An arginine on a loop of the target lay within reach of two binder helices, at a site lined with basic side chains and tyrosines. The target was a GIY-YIG domain-containing protein from Elopomorpha, possibly a single domain of it, and the binder was a 91-residue helical miniprotein.

Target sequence: MAEAGPSSQNTTARPDPSKPPGIGQCGSAGCICCKHIWRGHDQFQSTTTKQRYKITQHLTCKTPSVVYIIECKKCPVQYVGKTSTTLQRRFGDYRASIKRCQHRPIADHFNQKSHTINDLIIYPIKQVCGYKALKKEQDHWIRELRTFDHGLNLESYKHGKYV

Starting binder: NKILKKLLKIAKKFIKKAQKEIERMRKDPKGYKKIKKEIKKEMKKVAKKMKKKSKKDREKNLVKIVIKAADSMDVEDGVDELEDAVEELEQ

Predicted complex (target, then binder):
């Protein structure tokens, strides 16, 4: 087994192939995003269909250009997001949105009575390089996990009302 | 019709610029917050410009989307929502 050297996490599009598939932690002391990361898993499950899916890449909160899932510890819902940067940075946006009580899907959900940000689970599922490819991958998972109908995603103009 | 076409042109120009800056955020971790702030500032400026010109419901709805996107903490989602709206209105 090759020993992993000191982390030289460059913001590259490629995952590190020397690390096992699944969701890891970045290991940085004081990383607030890692408190919310669903660690140690290489699979995830639809809260709607119960279908299981493999995470085939090694992904952390510092992996750039990812599709990710947000879940709630109290409710069987999922939200599919994407970011060209990292979850570490994107989580900061969610934290601020919740604090400011913005009327956005994630902030609305975690500002409900009996909810706090501590109920928020977030994890990356796939790294995809390229802006359009990333959006296409997000759309795929929104459909696969049915998050417009049974989750927290809002429909866009392109997807319109289903009726 | 002429007003909506003008607003769509303004929105498309902004979308192209914003998408380029979003790609730069990935490549520039130290400049991330500044780039994000600049995108939001420009989006608010575009919303003001479009609001002055809008008269009909479709035009006003487009402006509402720009305003909501400008208030979002996630500029990538905001730009995506605006792009989707522009594509729908152009059909």
């Amino acid at each position: 087994m090759a020993e992993a050297g000191p982390s030289s996490q460059n913001t590259t599009a490629r995952p590190d192939p020397s690390k096992p598939p699944g969701i890891g932690q970045c290991g940085s002391a004081g990383c607030i995003c890692c408190k919310h990361i669903w660690r140690g898993h290489d699979q995830f499950q639809s809260t709607t269909t119960k279908q299981r899916y493999k995470i085939t890449q090694h992904l952390t909160c510092k992996t750039p250009s990812v599709v990710y899932i947000i879940e709630c510890k109290k409710c069987p819902v999922q939200y599919v997001g994407k970011t060209s940067t990292t979850l570490q940075r994107r989580f900061g946006d969610y934290r601020a949105s919740i604090k400011r009580c913005q009327h956005r899907p994630i902030a609305d959900h975690f500002n409900q009575k009996s909810h706090t940000i501590n109920d928020l689970i977030i994890y990356p599922i796939k790294q995809v390089c390229g802006y359009k490819a990333l959006k296409k991958e997000q759309d795929h998972w929104i459909r696969e996990l049915r998050t417009f109908d049974h989750g927290l995603n809002l429909e866009s103009y392109k997807h319109g009302k289903y009726v | 019709n002429k007003i909506l076409k003008k607003l769509l042109k303004i929105a498309k120009k902004f979308i192209k610029k914003a998408q380029k800056e979003i790609e730069r955020m990935r490549k520039d971790p130290k400049g991330y917050k500044k780039i994000k702030k600049e995108i939001k500032k420009e989006m608010k400026k575009v919303a003001k410009k479009m609001k002055k010109k809008s008269k009909k419901d479709r035009e006003k709805n487009l402006v509402k989307i720009v305003i909501k996107a400008a208030d979002s903490m996630d500029v990538e989602d905001g730009v995506d929502e605006l792009e989707d709206a522009v594509e729908e209105l152009e059909q």

All structures and outcomes here were computed, not measured, and real binding may differ. Each candidate was made from the best design so far, called the template, and compared with it. Mutations always refer to the binder.

## Candidate 1: I65->F

I65, in helix 3, rested against the target's Y157. The I65->F variant was predicted to be about as able to bind as the template. F65 only grazed Y157, so the larger ring apparently found nothing extra to grip. The template was unchanged.

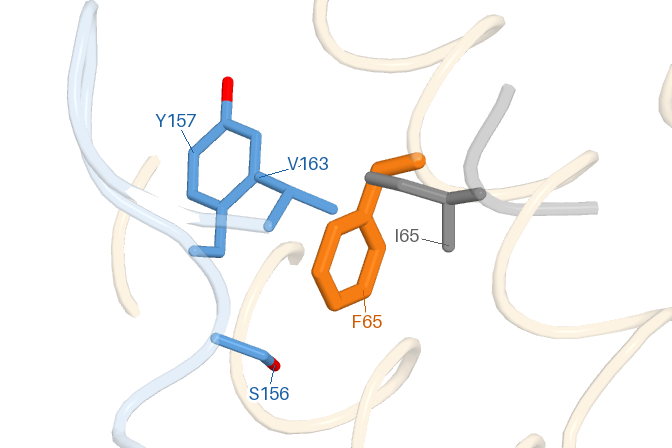
I65->F near the target's S156, Y157 and V163, with the old side chain gray, the new one orange and target residues blue. Dashes in these pictures mark polar contacts in a single prediction; some don't hold up in repeat predictions, and the text doesn't count them.

## Candidate 2: Q19->R, I65->W, M73->Q

Q19 in helix 1 touched the target's Y131, and I65 its Y157. M73, in the loop after helix 3, lay across the target's D93, A96, S97 and Q102. On evaluation, this binder was predicted to bind more weakly than the template.

No reliable placement emerged. A polar amide may have suited the methionine's patch poorly, but the three effects could not be separated. The mutations were dropped.

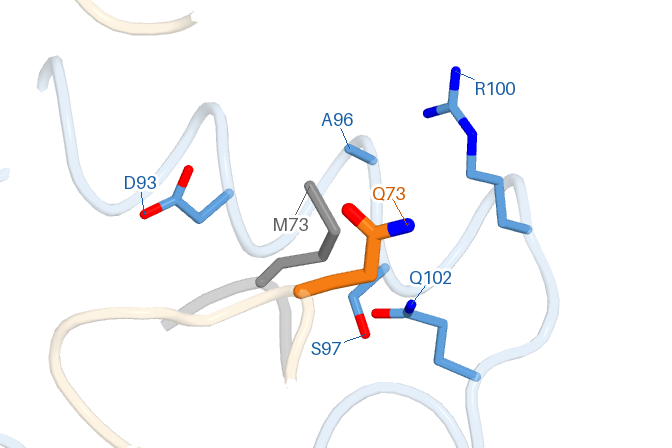
M73->Q with the target's D93, A96, S97, R100 and Q102.

## Candidate 3: D80->N

D80, in helix 4, formed a salt bridge with the target's K82, hydrogen-bonded to its Y131 and touched its K135. In the prediction, D80->N disfavored complex formation.

The binder's position became uncertain. Asparagine keeps the size of aspartate without its charge, which suggested that the acid mattered beside these lysines. D80 stayed.

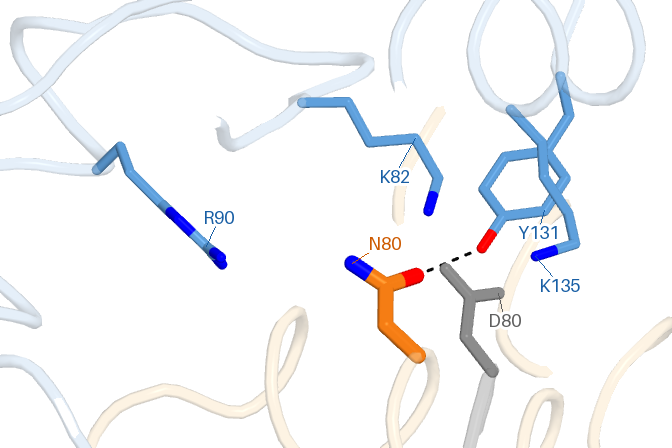
D80->N among the target's K82, R90, Y131 and K135.

## Candidate 4: K68->Y

K68, in helix 3, leaned on the target's R104, the loop arginine. Following K68->Y, the binder was expected to bind more strongly.

Y68 still lay against R104, gained a backbone hydrogen bond with it, and reached the target's Y162 and V163. Binder D71 added a hydrogen bond to the target's Q102, while E76 lost one to its T83. A neutral ring probably suited this spot because it could cover both an arginine and nonpolar neighbors without charge repulsion. This candidate became the template.

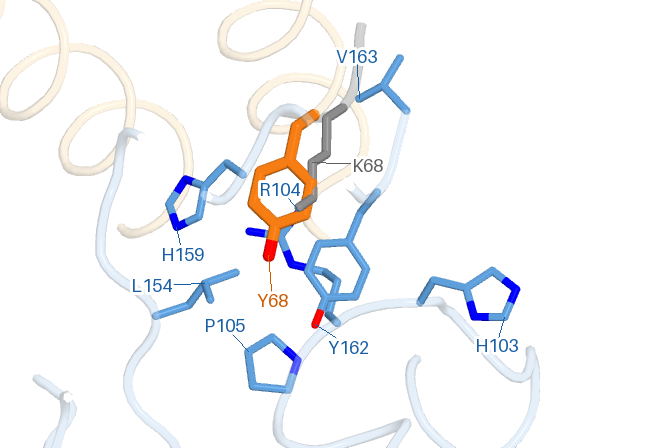
K68->Y with the target's H103, R104, Y162 and V163.

## Candidate 5: D74->N

D74, in the loop before helix 4, made a salt bridge with the target's R90 but also sat near its like-charged D93. With D74->N in place, predicted binding fell sharply.

N74 held no lasting contact and the binder shifted. Binder M73 lost the target's D93 and R100, and E76 lost its salt bridge to the target's K82. The pairing with R90 seemed to be worth more than relief from repulsion by D93. D74 was retained.

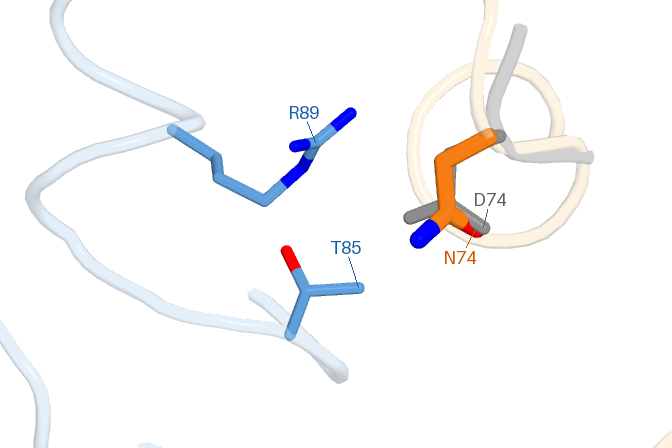
D74->N near the target's T85 and R89, with the old binder laid onto the new pose.

## Candidate 6: Y68->R

Y68 lay against the target's R104, Y162 and V163. The binder with Y68->R was a far weaker predicted hit than the template.

R68 kept the backbone bond with R104 and added a hydrogen bond to the backbone of the target's H103, but it lost V163 and brought positive charge close to R104. Lysine and arginine had now both fared worse than tyrosine, consistent with a preference for an uncharged ring. Y68 remained.

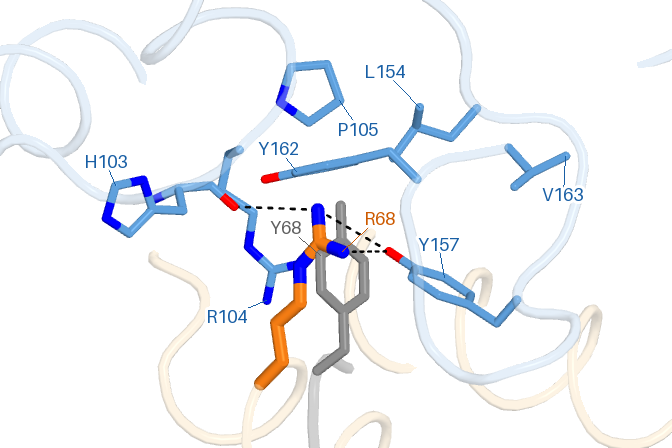
Y68->R beside the target's H103, R104, Y162 and V163.

## Candidate 7: I22->M, Y32->R, E83->L

I22 in helix 1 touched the target's Y131, Y32 in helix 2 lay on its T85 and R89, and E83 in helix 4 paired with its K132. The variant was thought to be much less able to bind.

It could not be docked with any certainty. An arginine facing R89 and the loss of an acid were both plausible costs on this basic surface, though neither was isolated. None of the mutations was kept.

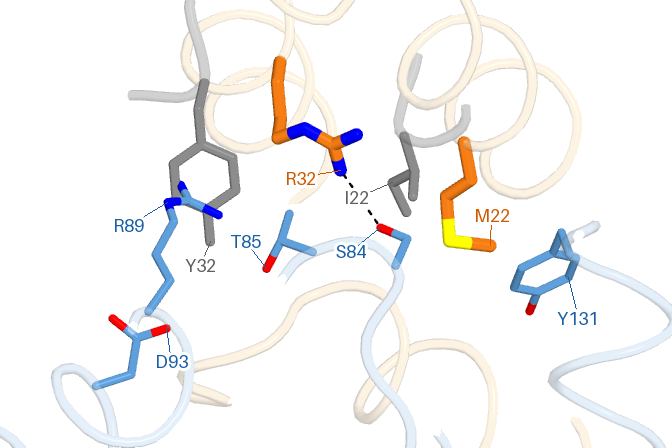
Y32->R and I22->M with the target's S84, T85, R89, D93 and Y131.

## Candidate 8: E81->I

E81, in helix 4, formed a salt bridge with the target's R104. Once evaluated, the E81->I binder was predicted to bind more strongly than the template.

I81 touched the target's H159 instead, and the salt bridge from binder D77 to the target's R90 also dropped out. The contacts alone did not explain the gain. Possibly a nonpolar side chain was easier to bury here than a carboxylate. I81 was carried into the new template.

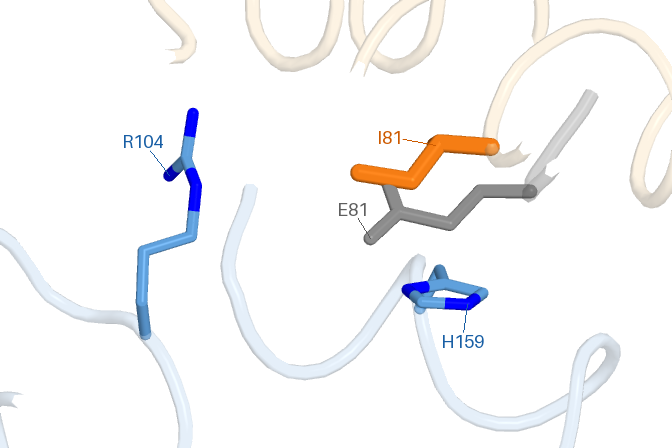
E81->I with the target's R104 and H159.

## Candidate 9: K64->R

K64, in helix 3, touched V163, the target's last residue. According to the prediction, K64->R strongly disfavored complex formation.

No dependable binding arrangement was found. The charge was unchanged, and one peripheral contact hardly accounted for so large an effect. K64 was left in place.

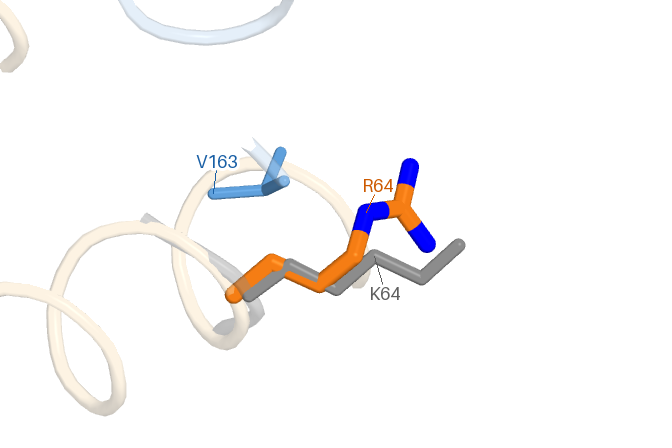
K64->R near the target's V163, with the variant laid onto the earlier design's pose.

## Candidate 10: Q19->E, Y32->R, E83->R

Q19 touched the target's Y131, Y32 lay on its T85 and R89, and E83 now paired with its K135. Following these mutations, the binder was expected to bind more weakly.

It took up a different pose, in which E19 and R32 had no persistent partners and R83 met the target's Y131. As in candidate 7, Y32 and E83 changed together, so neither could be singled out. The template stood.

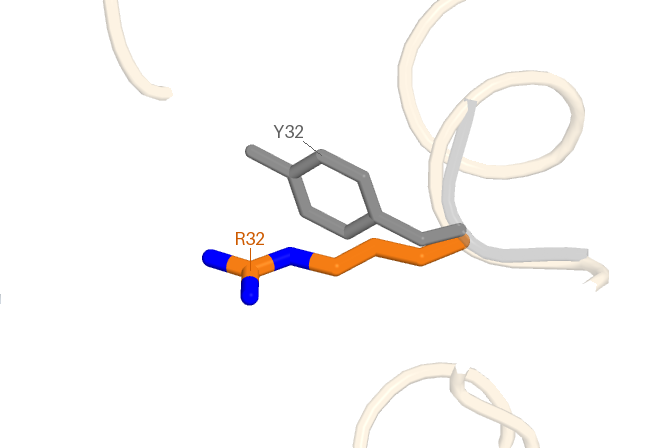
Y32->R with the old binder laid onto the new pose, where no target residue was close enough to draw.

## Candidate 11: D71->M, M73->W, D74->N

D71, in helix 3, hydrogen-bonded to the target's Q102. M73 spanned the target's D93, A96, S97, R100 and Q102, and D74 paired with its R90. With all three mutations in place, computed binding fell steeply.

The complex had no trustworthy arrangement. D74->N had already been costly alone and might have been enough, so little could be concluded about M71 or W73. All three were discarded.

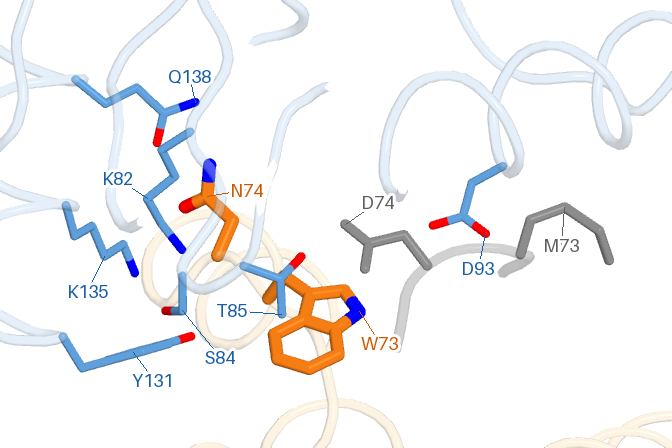
M73->W and D74->N, with the variant laid onto the earlier design's pose and the target's K82, S84, T85 and D93 among the residues drawn.

## Candidate 12: P29->T, N61->S, D84->N

P29 in helix 2 made a backbone hydrogen bond to the target's R89, and N61 in helix 3 brushed its V163. D84 in helix 4 paired with the target's K135 and touched its S156. This binder was a much weaker predicted hit than the template.

None of the new residues held a contact, and the pose shifted, costing binder I22, D71 and I81 interactions as well. Replacing the proline may have altered helix 2, but the cause remained unresolved. The mutations were not kept.

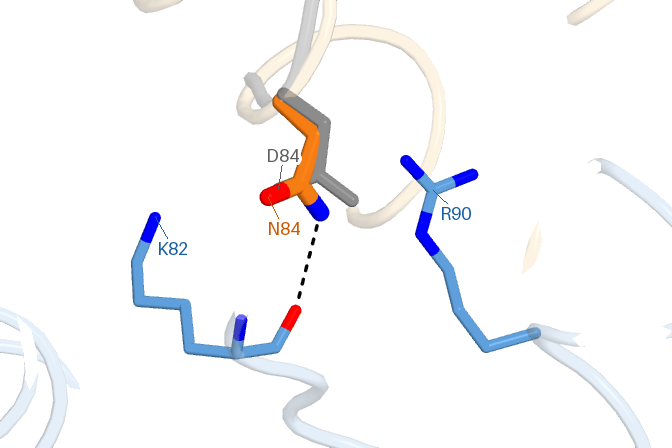
D84->N near the target's K82 and R90, with the old binder laid onto the new pose.

## Candidate 13: M73->E

M73 covered the target's D93, A96, S97, R100 and Q102. The M73->E variant was thought to be far less able to bind.

E73 gained a salt bridge with R100 and a backbone hydrogen bond to Q102, but no longer touched D93. Burying a charge against A96, near the acidic D93, probably cost more than the bridge returned. A flexible nonpolar chain fitted this result and the earlier ones with glutamine and tryptophan, although only glutamate was tested alone. M73 stayed.

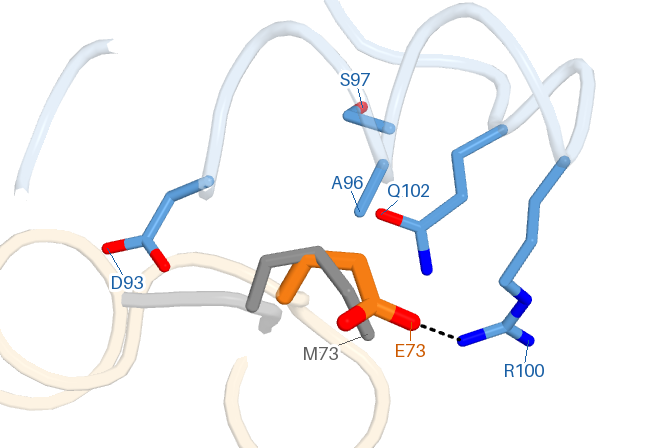
M73->E against the target's D93, A96, S97, R100 and Q102.

## Candidate 14: R26->A, K27->Q, D84->K

In helix 1, R26 touched the target's S84 and K27 had no regular partner. D84 paired with the target's K135 and touched its S156. On evaluation, this binder was predicted to bind more strongly than the template.

A26 still touched the target's S84, and Q27 remained free. Binder K84 hydrogen-bonded to the backbone of the target's E155 and lay along its Y157. Binder I81 moved from the target's H159 to Y157, I65 reached its V163, and Y68 added a hydrogen bond to its R104.

Lysine's long chain may have helped enclose Y157, while removing two positive charges from helix 1 may have eased repulsion. No mutation could take sole credit, but the K135 salt bridge was evidently dispensable in this setting. All three entered the template.

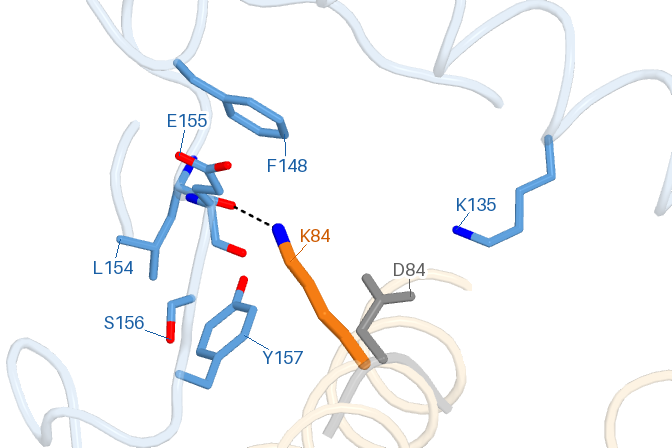
D84->K with the target's K135, E155, S156 and Y157.

## Candidate 15: I65->V, E76->S, D80->E

I65 touched the target's V163. E76, in helix 4, paired with the target's K82, lay against its T83 and hydrogen-bonded to its S84, while D80 engaged its K82 and Y131. In the prediction, these mutations strongly disfavored complex formation.

V65 touched both Y157 and V163, but S76 only skimmed K82 and Y131. E80 kept the salt bridge and lost the hydrogen bond to Y131. The thinner polar network around K82 was a likely cause, though no mutation was isolated. The template was retained.

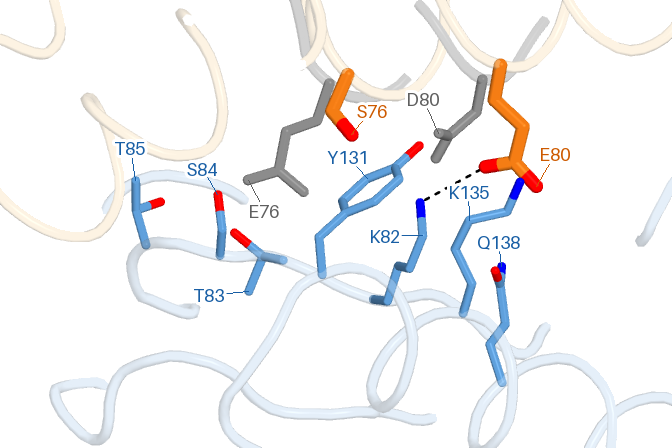
E76->S and D80->E with the target's K82, T83, S84 and Y131.

## Candidate 16: I65->L, Y68->S, D77->E

I65 touched the target's V163. Y68 hydrogen-bonded to the target's H103 and R104 and nestled among its Y157, Y162 and V163, while D77 in helix 4 again paired with its R90. Following these mutations, the binder was expected to bind much more weakly.

L65 met Y157 and Y162, and E77 preserved the salt bridge, but S68 kept only the backbone bond with R104. Binder E88 also lost its hold on the target's K158. Losing the ring was the likeliest cause, given candidates 4 and 6. The mutations were dropped.

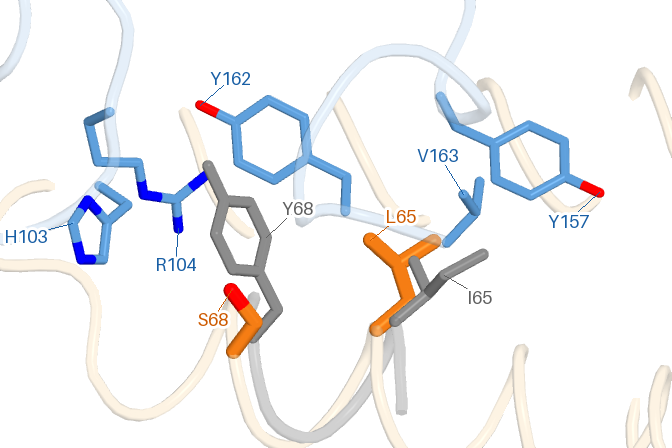
Y68->S and I65->L with the target's H103, R104, Y157, Y162 and V163.

## What the predictions favored

Candidate 14 was the best design overall, carrying R26->A, K27->Q, K68->Y, E81->I and D84->K. It was predicted to bind far better than the start, with a confidently modelled interface.

Final binder: NKILKKLLKIAKKFIKKAQKEIERMAQDPKGYKKIKKEIKKEMKKVAKKMKKKSKKDREKNLVKIVIYAADSMDVEDGVDILEKAVEELEQ

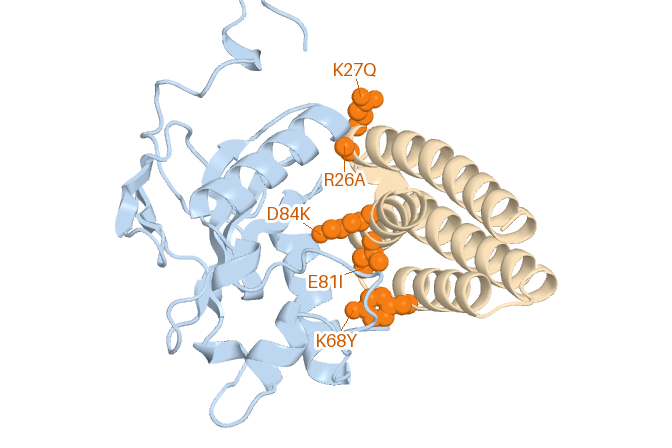
The final complex, with the target pale blue, the binder pale orange and the side chains that differ from the start as orange spheres.

The predictions favored tyrosine at binder position 68, against the target's R104 and its C-terminal Y162 and V163, and nonpolar isoleucine at 81. They favored methionine at 73, over the target's A96 and S97, and aspartates at 74 and 80, facing its R90 and K82. Each of these preferences rested on a single mutation.

Support for other positions came only from combined mutations. It pointed to E76 beside the target's K82 and S84, D71 at its Q102, Y32 on its T85 and R89, and K84 along its Y157, with neutral residues at 26 and 27. Position 65 tolerated phenylalanine without gain.

The changes to avoid were positive charge at 68, glutamate at 73, neutral amides at 74 or 80, and, for unclear reasons, arginine at 64. Salt bridges alone were a poor guide: this basic target favored acids facing K82 and R90, but uncharged side chains around R104 and over A96.